Target, a DUF4402 domain-containing protein from Polaribacter: MIVGFTFPIIAQSGSTVNATTANASLLVAMSLSEIAPLNFGSSLLSNTSGGTVILPSNSTTRGYTGGVVNSAATPAPAVAAYSVSGTGLETYVLVLPAITTVSHTSVYSGVNTMNITAMTARFNGAVADSKTSTLTSEGKDSFTLGGTLNVQENQIGGQYSGTFQVSVDYN

Starting nanobody, numbered sequentially: DVQLVESGGGLVQPGGSLRLSCAASESTLSDDDIAWYRQGPGEQRELVAVIFDIGTLLYADSVKGRFTISRDNAKNMVYLLMSNLRPEDTAVYYCNRGSNGPWGQGTQVTVSS

Predicted structure:
């Protein structure tokens, strides 16, 4: 007969964490819609030296350098415009190409291309250009784009076109 | 029916006014960005005006001060009020949720004396 020892086993058999955090994050896929393309409009070559046409992100008042000056001829300048949707109150980044090439629509040799550089964006309600923004509580935003058209020495006159990619992603 | 229906076009004298309407039969417009575009004879379709869901408005330079885009959520309509019309405003006008299709038939506006 064994007498003398009892151990309280129940109080020592386990261990508990009273509160363990569980986290999840769900994001709705972003959607990007083009409302209007980028158009630098008509400009006048005042000489053969080349220059720049600067279209602000949120204005059709163009800036100029060098041998390129304003023209009132059609087409008129227009900023590119986009609509964004996603998860409300989330921040996102806008990715733009560093260089976009536009080509003469009918002349296939000579000085028949130009580069668009220094693309800028203005988000709705912003007081300055940025490449980041925050969706409204309804998961919406809009932005407009401008840039700099680089006109080469002896640039061939006429119509130019090209394409570029615009991407948005959550931070 | 995913495309929008345009109406309200017609023949008008220079300096006149028209109001175009954009309607949807199976969806609400109140949560959408709605834009008006136009295409003149032999021309590419161009943006005229946008009313963004967030309330911001954007106008082409050629129509600023003459055209007004507005939304009436109670009627599920978007309008383009065109004032001081000019011959160069002659075009087929379309409304859409973006610059890609599908497109409706549009509504013809002709400005001629």
């Amino acid at each position: 007969m064994i007498v003398g020892f009892t151990f309280p086993i129940i109080a020592q058999s386990g261990s508990t964490v009273n509160a363990t955090t569980a986290n999840a994050s769900l994001l709705v896929a972003m959607s990007l819609s083009e409302i209007a393309p980028l158009n630098f409009g008509s400009s006048l070559l005042s000489n053969t030296s080349g220059g720049t046409v600067i279209l602000p992100s949120n204005s059709t008042t163009r800036g100029y350098t060098g041998g390129v000056v304003n023209s009132a001829a059609t087409p008129a300048p227009a900023v590119a415009a986009y609509s964004v949707s996603g998860t409300g109150l989330e921040t996102y980044v806008l990715v733009l190409p560093a260089i976009t090439t536009v080509s003469h629509t009918s002349v296939y040799s000579g000085v028949n291309t130009m580069n668009i550089t220094a693309m800028t964006a203005r988000f709705n309600g912003a007081v300055a250009d940025s490449k980041t923004s925050t969706l409204t509580s309804e998961g919406k935003d809009s932005f407009t784009l401008g840039g700099t058209l680089n006109v080469q020495e002896n640039q061939i006159g006429g119509q130019y076109s090209g394409t570029f990619q615009v991407s948005v992603d959550y931070n | 029916d995913v495309q929008l229906v345009e109406s309200g076009g017609g023949l008008v004298q220079p300096g006149g006014s028209l109001r175009l309407s954009c309607a949807a039969s199976e969806s609400t417009l109140s949560d959408d960005d709605i834009a008006w575009y136009r295409q003149g004879p032999g021309e590419q379709r161009e943006l005229v005006a946008v009313i963004f869901d967030i309330g911001t408005l954007l106008y082409a330079d050629s129509v600023k001060g003459r055209f007004t885009i507005s939304r009436d959520n109670a009627k599920n309509m978007v309008y383009l009020l065109m004032s001081n019309l000019r011959p160069e405003d002659t075009a087929v006008y379309y409304c859409n949720r973006g610059s890609n299709g599908p497109w409706g038939q549009g509504t013809q506006v002709t400005v001629s004396s």

All structures and binding effects here were predicted, and none of the binders was made or tested.

## Mutant 1

The replacements were p.Asp31Trp + p.Gly98Met. In CDR1, Asp31 had a backbone hydrogen bond with target Lys140, while Gly98 in CDR3 grazed target Glu34 and Ile35.

Predicted affinity fell sharply, and the starting design remained the parent sequence. The mutant could not be placed reliably on the target. Added bulk may have crowded the interface at either site.

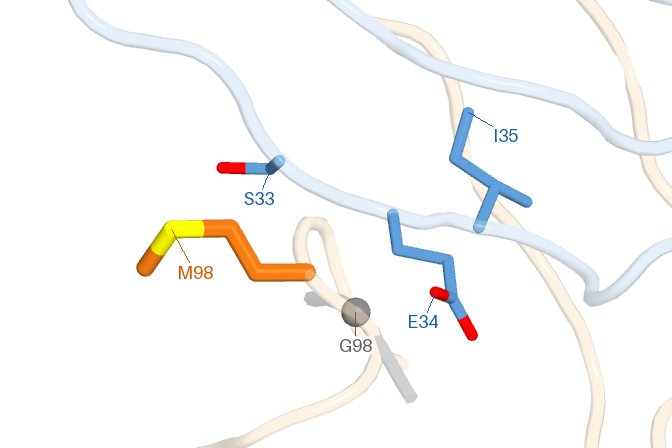
The p.Gly98Met site, with the old residue in gray, the new one in orange, and target Ser33, Glu34 and Ile35 in blue. Throughout, dashed lines are the polar contacts of just the one model drawn; the description keeps to bonds found in a majority of the models.

## Mutant 2

In p.Asp33Arg + p.Arg97Ile, CDR1 gave up the aspartate that hydrogen-bonded to target Ser83, and CDR3 an arginine that brushed target Ile35.

This pair came out far behind in the prediction, with no dependable binding geometry. Arginine's side chain cannot accept a hydrogen bond as aspartate's does, a possible cause, although the two replacements were not separated.

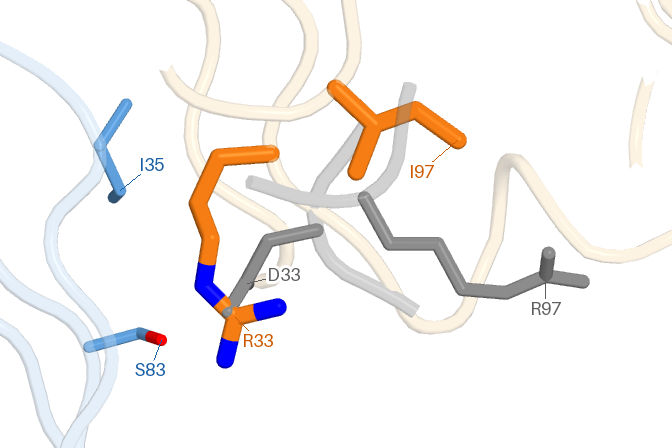
Replacements p.Asp33Arg + p.Arg97Ile beside target Ile35 and Ser83.

## Mutant 3

Next came p.Leu58Ile + p.Asn100Asp. Leu58 in CDR2 had only light contact with target Ala81, and Asn100 in CDR3 had no lasting partner on the target.

Predicted affinity was much lower, and the binder's placement became uncertain. The sparse original contacts did not explain so large a loss.

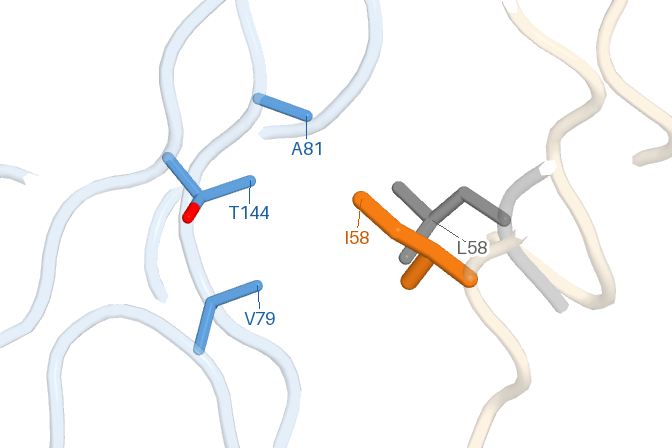
The p.Leu58Ile site with target Val79, Ala81 and Thr144.

## Mutant 4

Both replacements in p.Arg97His + p.Ser99Arg lay in CDR3. Arg97 skimmed target Ile35. Ser99 paired backbone to backbone with target Glu34, and its hydroxyl also bonded to that residue's backbone and side chain.

Predicted affinity was essentially unchanged, so the parent sequence was kept. His97 lightly touched target Ser33 and Ile35. Arg99 preserved the backbone pairing and lay along the target from Glu34 to Pro37, perhaps making up in packing for the lost hydroxyl bonds.

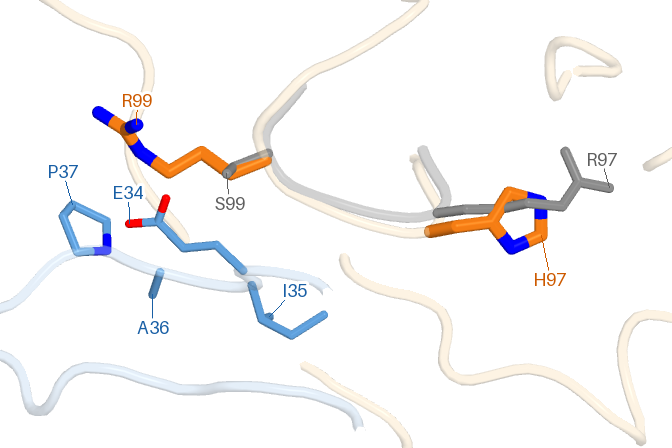
Replacements p.Arg97His + p.Ser99Arg near target Glu34, Ile35, Ala36 and Pro37.

## Mutant 5

With p.Thr56Val + p.Ser99Asp, two hydroxyls were removed. Thr56 in CDR2 had hydrogen-bonded to target Asn124, and Ser99 to target Glu34.

The prediction put this mutant far behind and gave no trustworthy complex. Valine's side chain cannot hydrogen-bond, and aspartate would bring negative charge close to target Glu34, so either could have contributed.

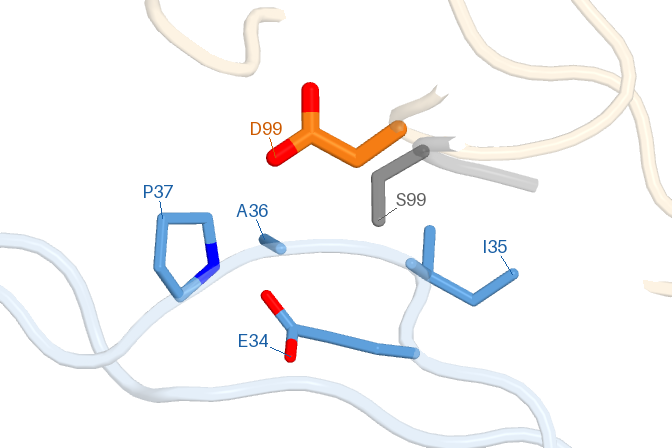
The p.Ser99Asp site alongside target residues Glu34 to Pro37.

## Mutant 6

This mutant carried p.Ala35Phe + p.Ile54Leu. Ala35 in CDR1 just reached target Ile35, and Ile54 in CDR2 rested against target Asn124 and Lys140.

Predicted affinity dropped steeply, and no convincing bound arrangement emerged. A phenyl ring may not have fitted in the alanine's space, though its effect was not isolated.

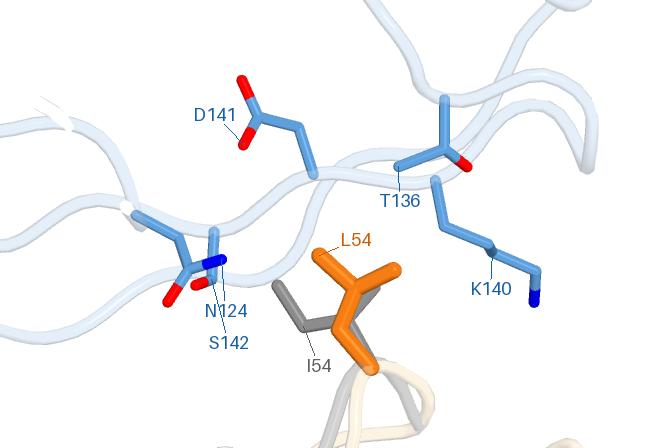
The p.Ile54Leu replacement, overlaid on the parent pose, with target Asn124, Lys140 and Asp141.

## Mutant 7

The pair p.Thr56Asn + p.Ser99Ile again altered the binder residues whose hydroxyls bonded to target Asn124 and Glu34, respectively.

Predicted affinity rose greatly, and this mutant became the parent sequence. Asn56 hydrogen-bonded to both Asn124 and Ser142 of the target and nestled against the former. Ile99 retained the backbone pairing with target Glu34 while pressing against that residue and target Pro37. An amide can donate and accept hydrogen bonds at separate points, which plausibly suited the polar patch, and isoleucine offered nonpolar surface to the proline ring. Neither replacement could be credited alone.

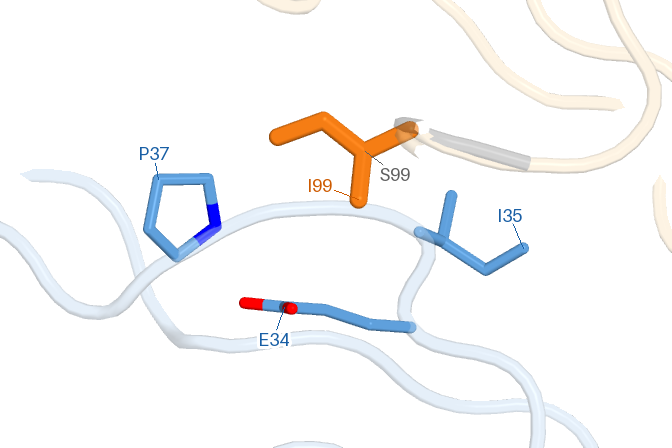
The p.Ser99Ile site with target Glu34, Ile35 and Pro37.

## Mutant 8

Adjacent CDR3 residues changed in p.Arg97Trp + p.Gly98Ile. Both had made glancing contact with target Ile35, and Gly98 also with target Glu34.

The mutant finished far behind the new parent sequence in the prediction, without a reliable position on the target. Bulky residues here might have disturbed the neighboring backbone bond from binder Ile99 to target Glu34.

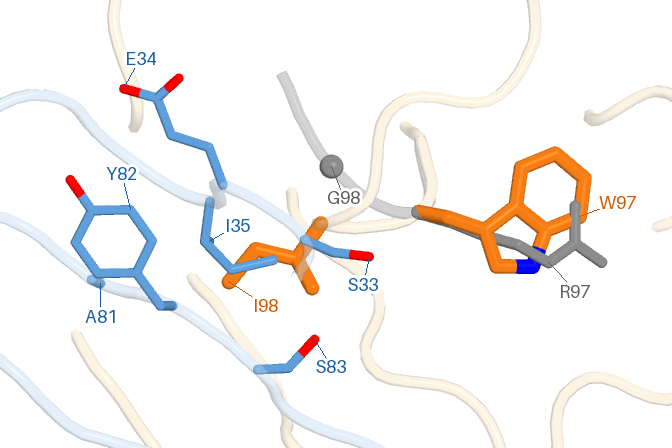
Replacements p.Arg97Trp + p.Gly98Ile, superimposed on the parent pose, with target Ser33 to Ile35 and Ala81 to Ser83.

## Mutant 9

The replacements p.Val50His + p.Gly98Arg affected two neighbors of target Ile35. Val50 in CDR2 sat against it, whereas Gly98 only grazed it and target Glu34.

A large fall in predicted affinity followed, and the complex was too uncertain to assign contacts. Histidine may have been too large and polar for the valine's place, or position 98 may have needed glycine's small size and flexibility.

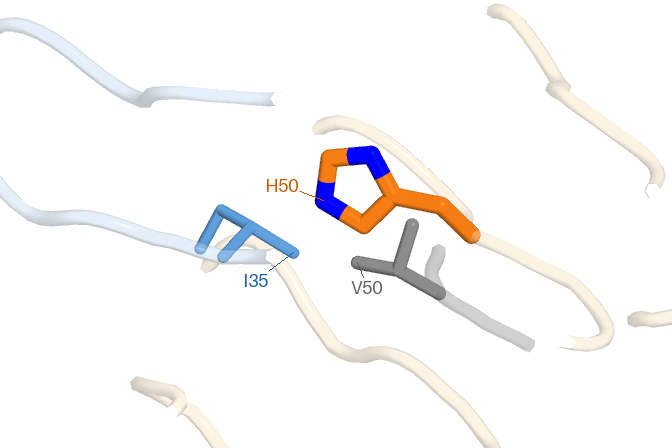
The p.Val50His site next to target Ile35.

## Mutant 10

In p.Phe52Leu + p.Gly98Arg, the same glycine replacement accompanied a change to the CDR2 ring that lay against target Ile35, Ser83 and Ser142.

Predicted affinity was far lower, with no well-defined binding mode. Leucine may have covered less surface than the ring. However, every mutant lacking Gly98 had fared badly, making arginine another suspect.

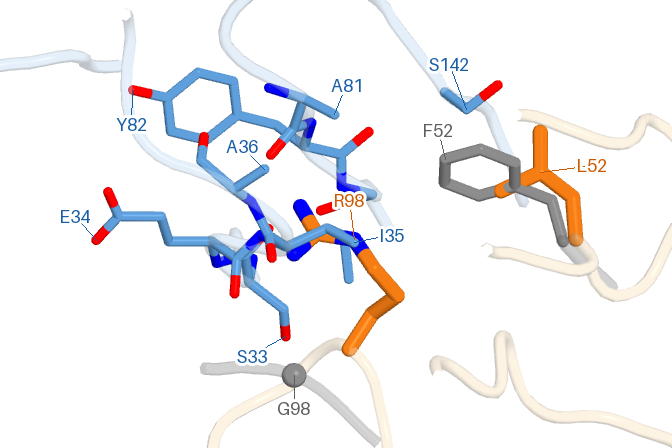
Replacements p.Phe52Leu + p.Gly98Arg, laid over the parent pose, with target Glu34, Ile35, Ser83 and Ser142.

## Mutant 11

Two leucines entered with p.Asp31Leu + p.Asn56Leu. In this parent sequence, Asp31 only brushed target Lys140, while Asn56 bonded to target Asn124 and Ser142.

Predicted affinity fell. Leu31 had no stable target contact, and Leu56 stayed against target Asn124 without the hydrogen bonds. Binder Asp32 gained a salt bridge to target Lys140, and binder Asp33 packed against target Ser83 as binder Phe52 lost that contact. The missing bonds at position 56 may have outweighed the gains.

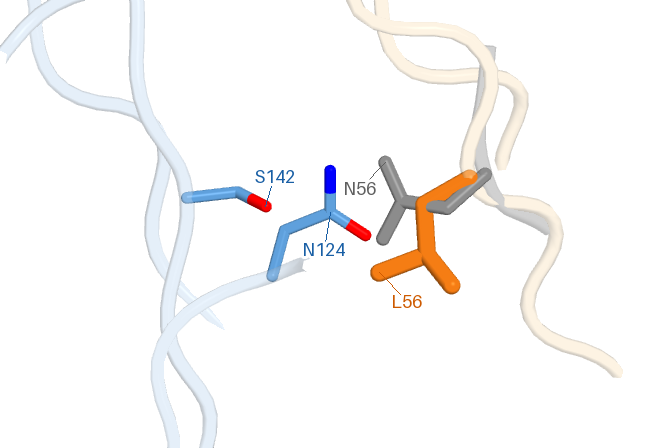
The p.Asn56Leu site with target Asn124 and Ser142.

## Mutant 12

The pair p.Asp31Glu + p.Asp53Ser changed aspartates in CDR1 and CDR2, each in marginal contact with target Lys140.

This mutant came out ahead in the prediction and was carried forward as the parent sequence. Glu31 and Ser53 still only skimmed the lysine. The contacts did not explain the advantage of lengthening one acidic side chain and removing another.

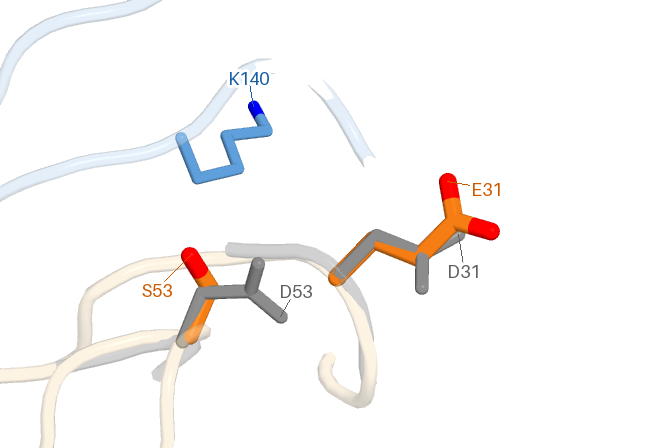
Replacements p.Asp31Glu + p.Asp53Ser near target Lys140.

## Mutant 13

Next was p.Ile54Leu + p.Ile99Gln. Ile54 now rested on target Asn124, Lys140 and Asp141. Ile99 lay against target Glu34 and Ile35, with its backbone bonded to Glu34.

Predicted affinity held about level, and the parent sequence stayed. Leu54 kept the packing with target Lys140 and Asp141, and Gln99 kept both packing and backbone pairing with target Glu34. Binder framework residue Leu47 gained contact with target Ile35. Together these interactions apparently sufficed despite reduced packing at the replaced positions.

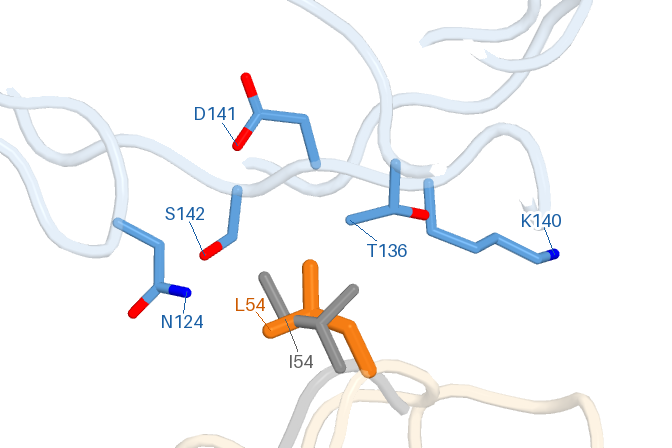
The p.Ile54Leu site among target Asn124, Thr136, Lys140, Asp141 and Ser142.

## Mutant 14

Both residues changed by p.Asp33Asn + p.Phe52Leu had met target Ser83: Asp33 through a hydrogen bond, and Phe52 through packing that extended to target Ile35 and Ser142.

In the prediction, the mutant trailed by a wide margin and had no credible placement. Leu52 had now appeared in two large losses, suggesting that the ring mattered, although neutralizing Asp33 could also have been costly.

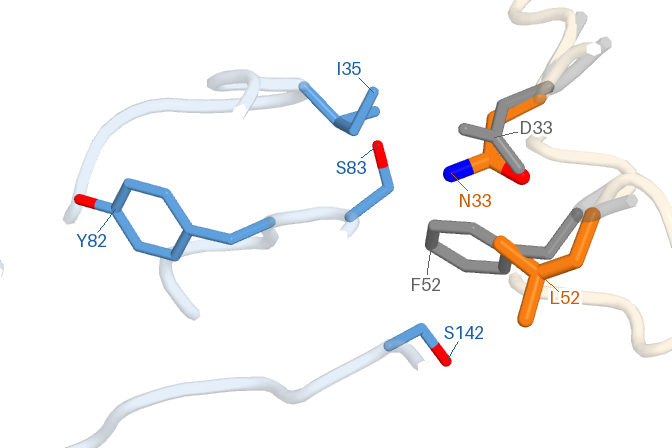
Replacements p.Asp33Asn + p.Phe52Leu, overlaid on the parent pose, with target Ile35, Tyr82, Ser83 and Ser142.

## Mutant 15

Within CDR2, p.Phe52Tyr + p.Asn56Ser changed the ring touching target Ile35, Ser83 and Ser142, and the amide bonded to target Asn124 and Ser142.

Predicted affinity was about the same, and neither replacement was adopted. Tyr52 still lay against target Ser83 and Ser142, while Ser56 bonded to target Asn124 alone. Keeping an aromatic ring and a hydrogen-bonding side chain seemed to preserve the essential chemistry.

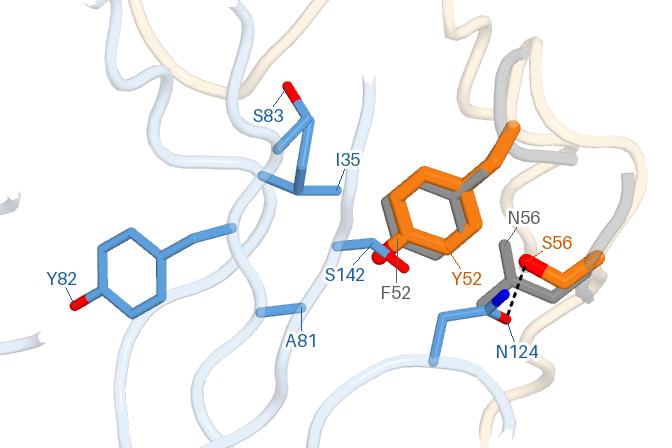
Replacements p.Phe52Tyr + p.Asn56Ser with target Ile35, Ser83, Asn124 and Ser142.

## Mutant 16

The replacements p.Ser53Leu + p.Asn56Arg also lay in CDR2. Ser53 had grazed target Lys140, and Asn56 had bonded to target Asn124 and Ser142.

Predicted affinity was lower than for the parent sequence. Leu53 leaned on target Lys140, which also gained a salt bridge from binder Asp32. Arg56 packed against target Asn124 and Thr144, hydrogen-bonding only to the latter. Meanwhile, binder Phe52 lost its packing with target Ser83, and binder Ile54 with target Lys140 and Asp141. The larger side chains may have made their contacts at the expense of more useful ones.

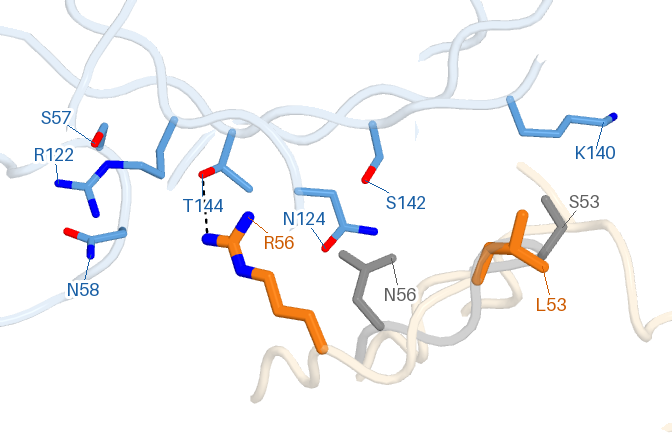
Replacements p.Ser53Leu + p.Asn56Arg with target Asn124, Lys140, Ser142 and Thr144.

## Final design

Mutant 12 was the best overall, with predicted affinity far higher than at the start and an interface modelled with moderate confidence. It carried p.Asp31Glu + p.Asp53Ser + p.Thr56Asn + p.Ser99Ile.

Final sequence: DVQLVESGGGLVQPGGSLRLSCAASESTLSEDDIAWYRQGPGEQRELVAVIFSIGNLLYADSVKGRFTISRDNAKNMVYLLMSNLRPEDTAVYYCNRGINGPWGQGTQVTVSS

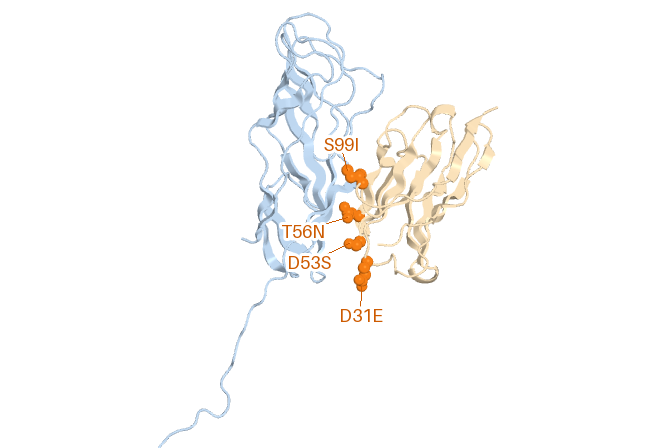
The whole final complex, with the target in pale blue, the binder in pale orange, and side chains differing from the start as orange spheres.

The predictions favored a binder that combined nonpolar packing with backbone hydrogen bonds along the target's Glu34 to Ala36 strand. Binder Leu47, Val50, Phe52 and Ile99 supplied the packing, while Tyr37 and the backbone of Ile99 supplied the bonds. Arginine and glutamine at position 99 were also tolerated in their respective pairs.

Around the target's polar residues, the favored binder had Asp33 bonded to target Ser83, an aromatic ring at 52, a branched hydrophobic residue at 54, and a compact polar residue such as asparagine or serine at 56, facing target Asn124. Framework Asp61 bonded to target Thr60 but was never varied. Binder Glu31 and Ser53 were favored together, for no evident structural reason.

The predictions disfavored mutants that enlarged binder Gly98 or Ala35, replaced Asp33, or introduced His50, Leu52, Leu56, Arg56, Asp99, or Ile58 with Asp100. Because all replacements came in pairs, each single-position preference remained an inference.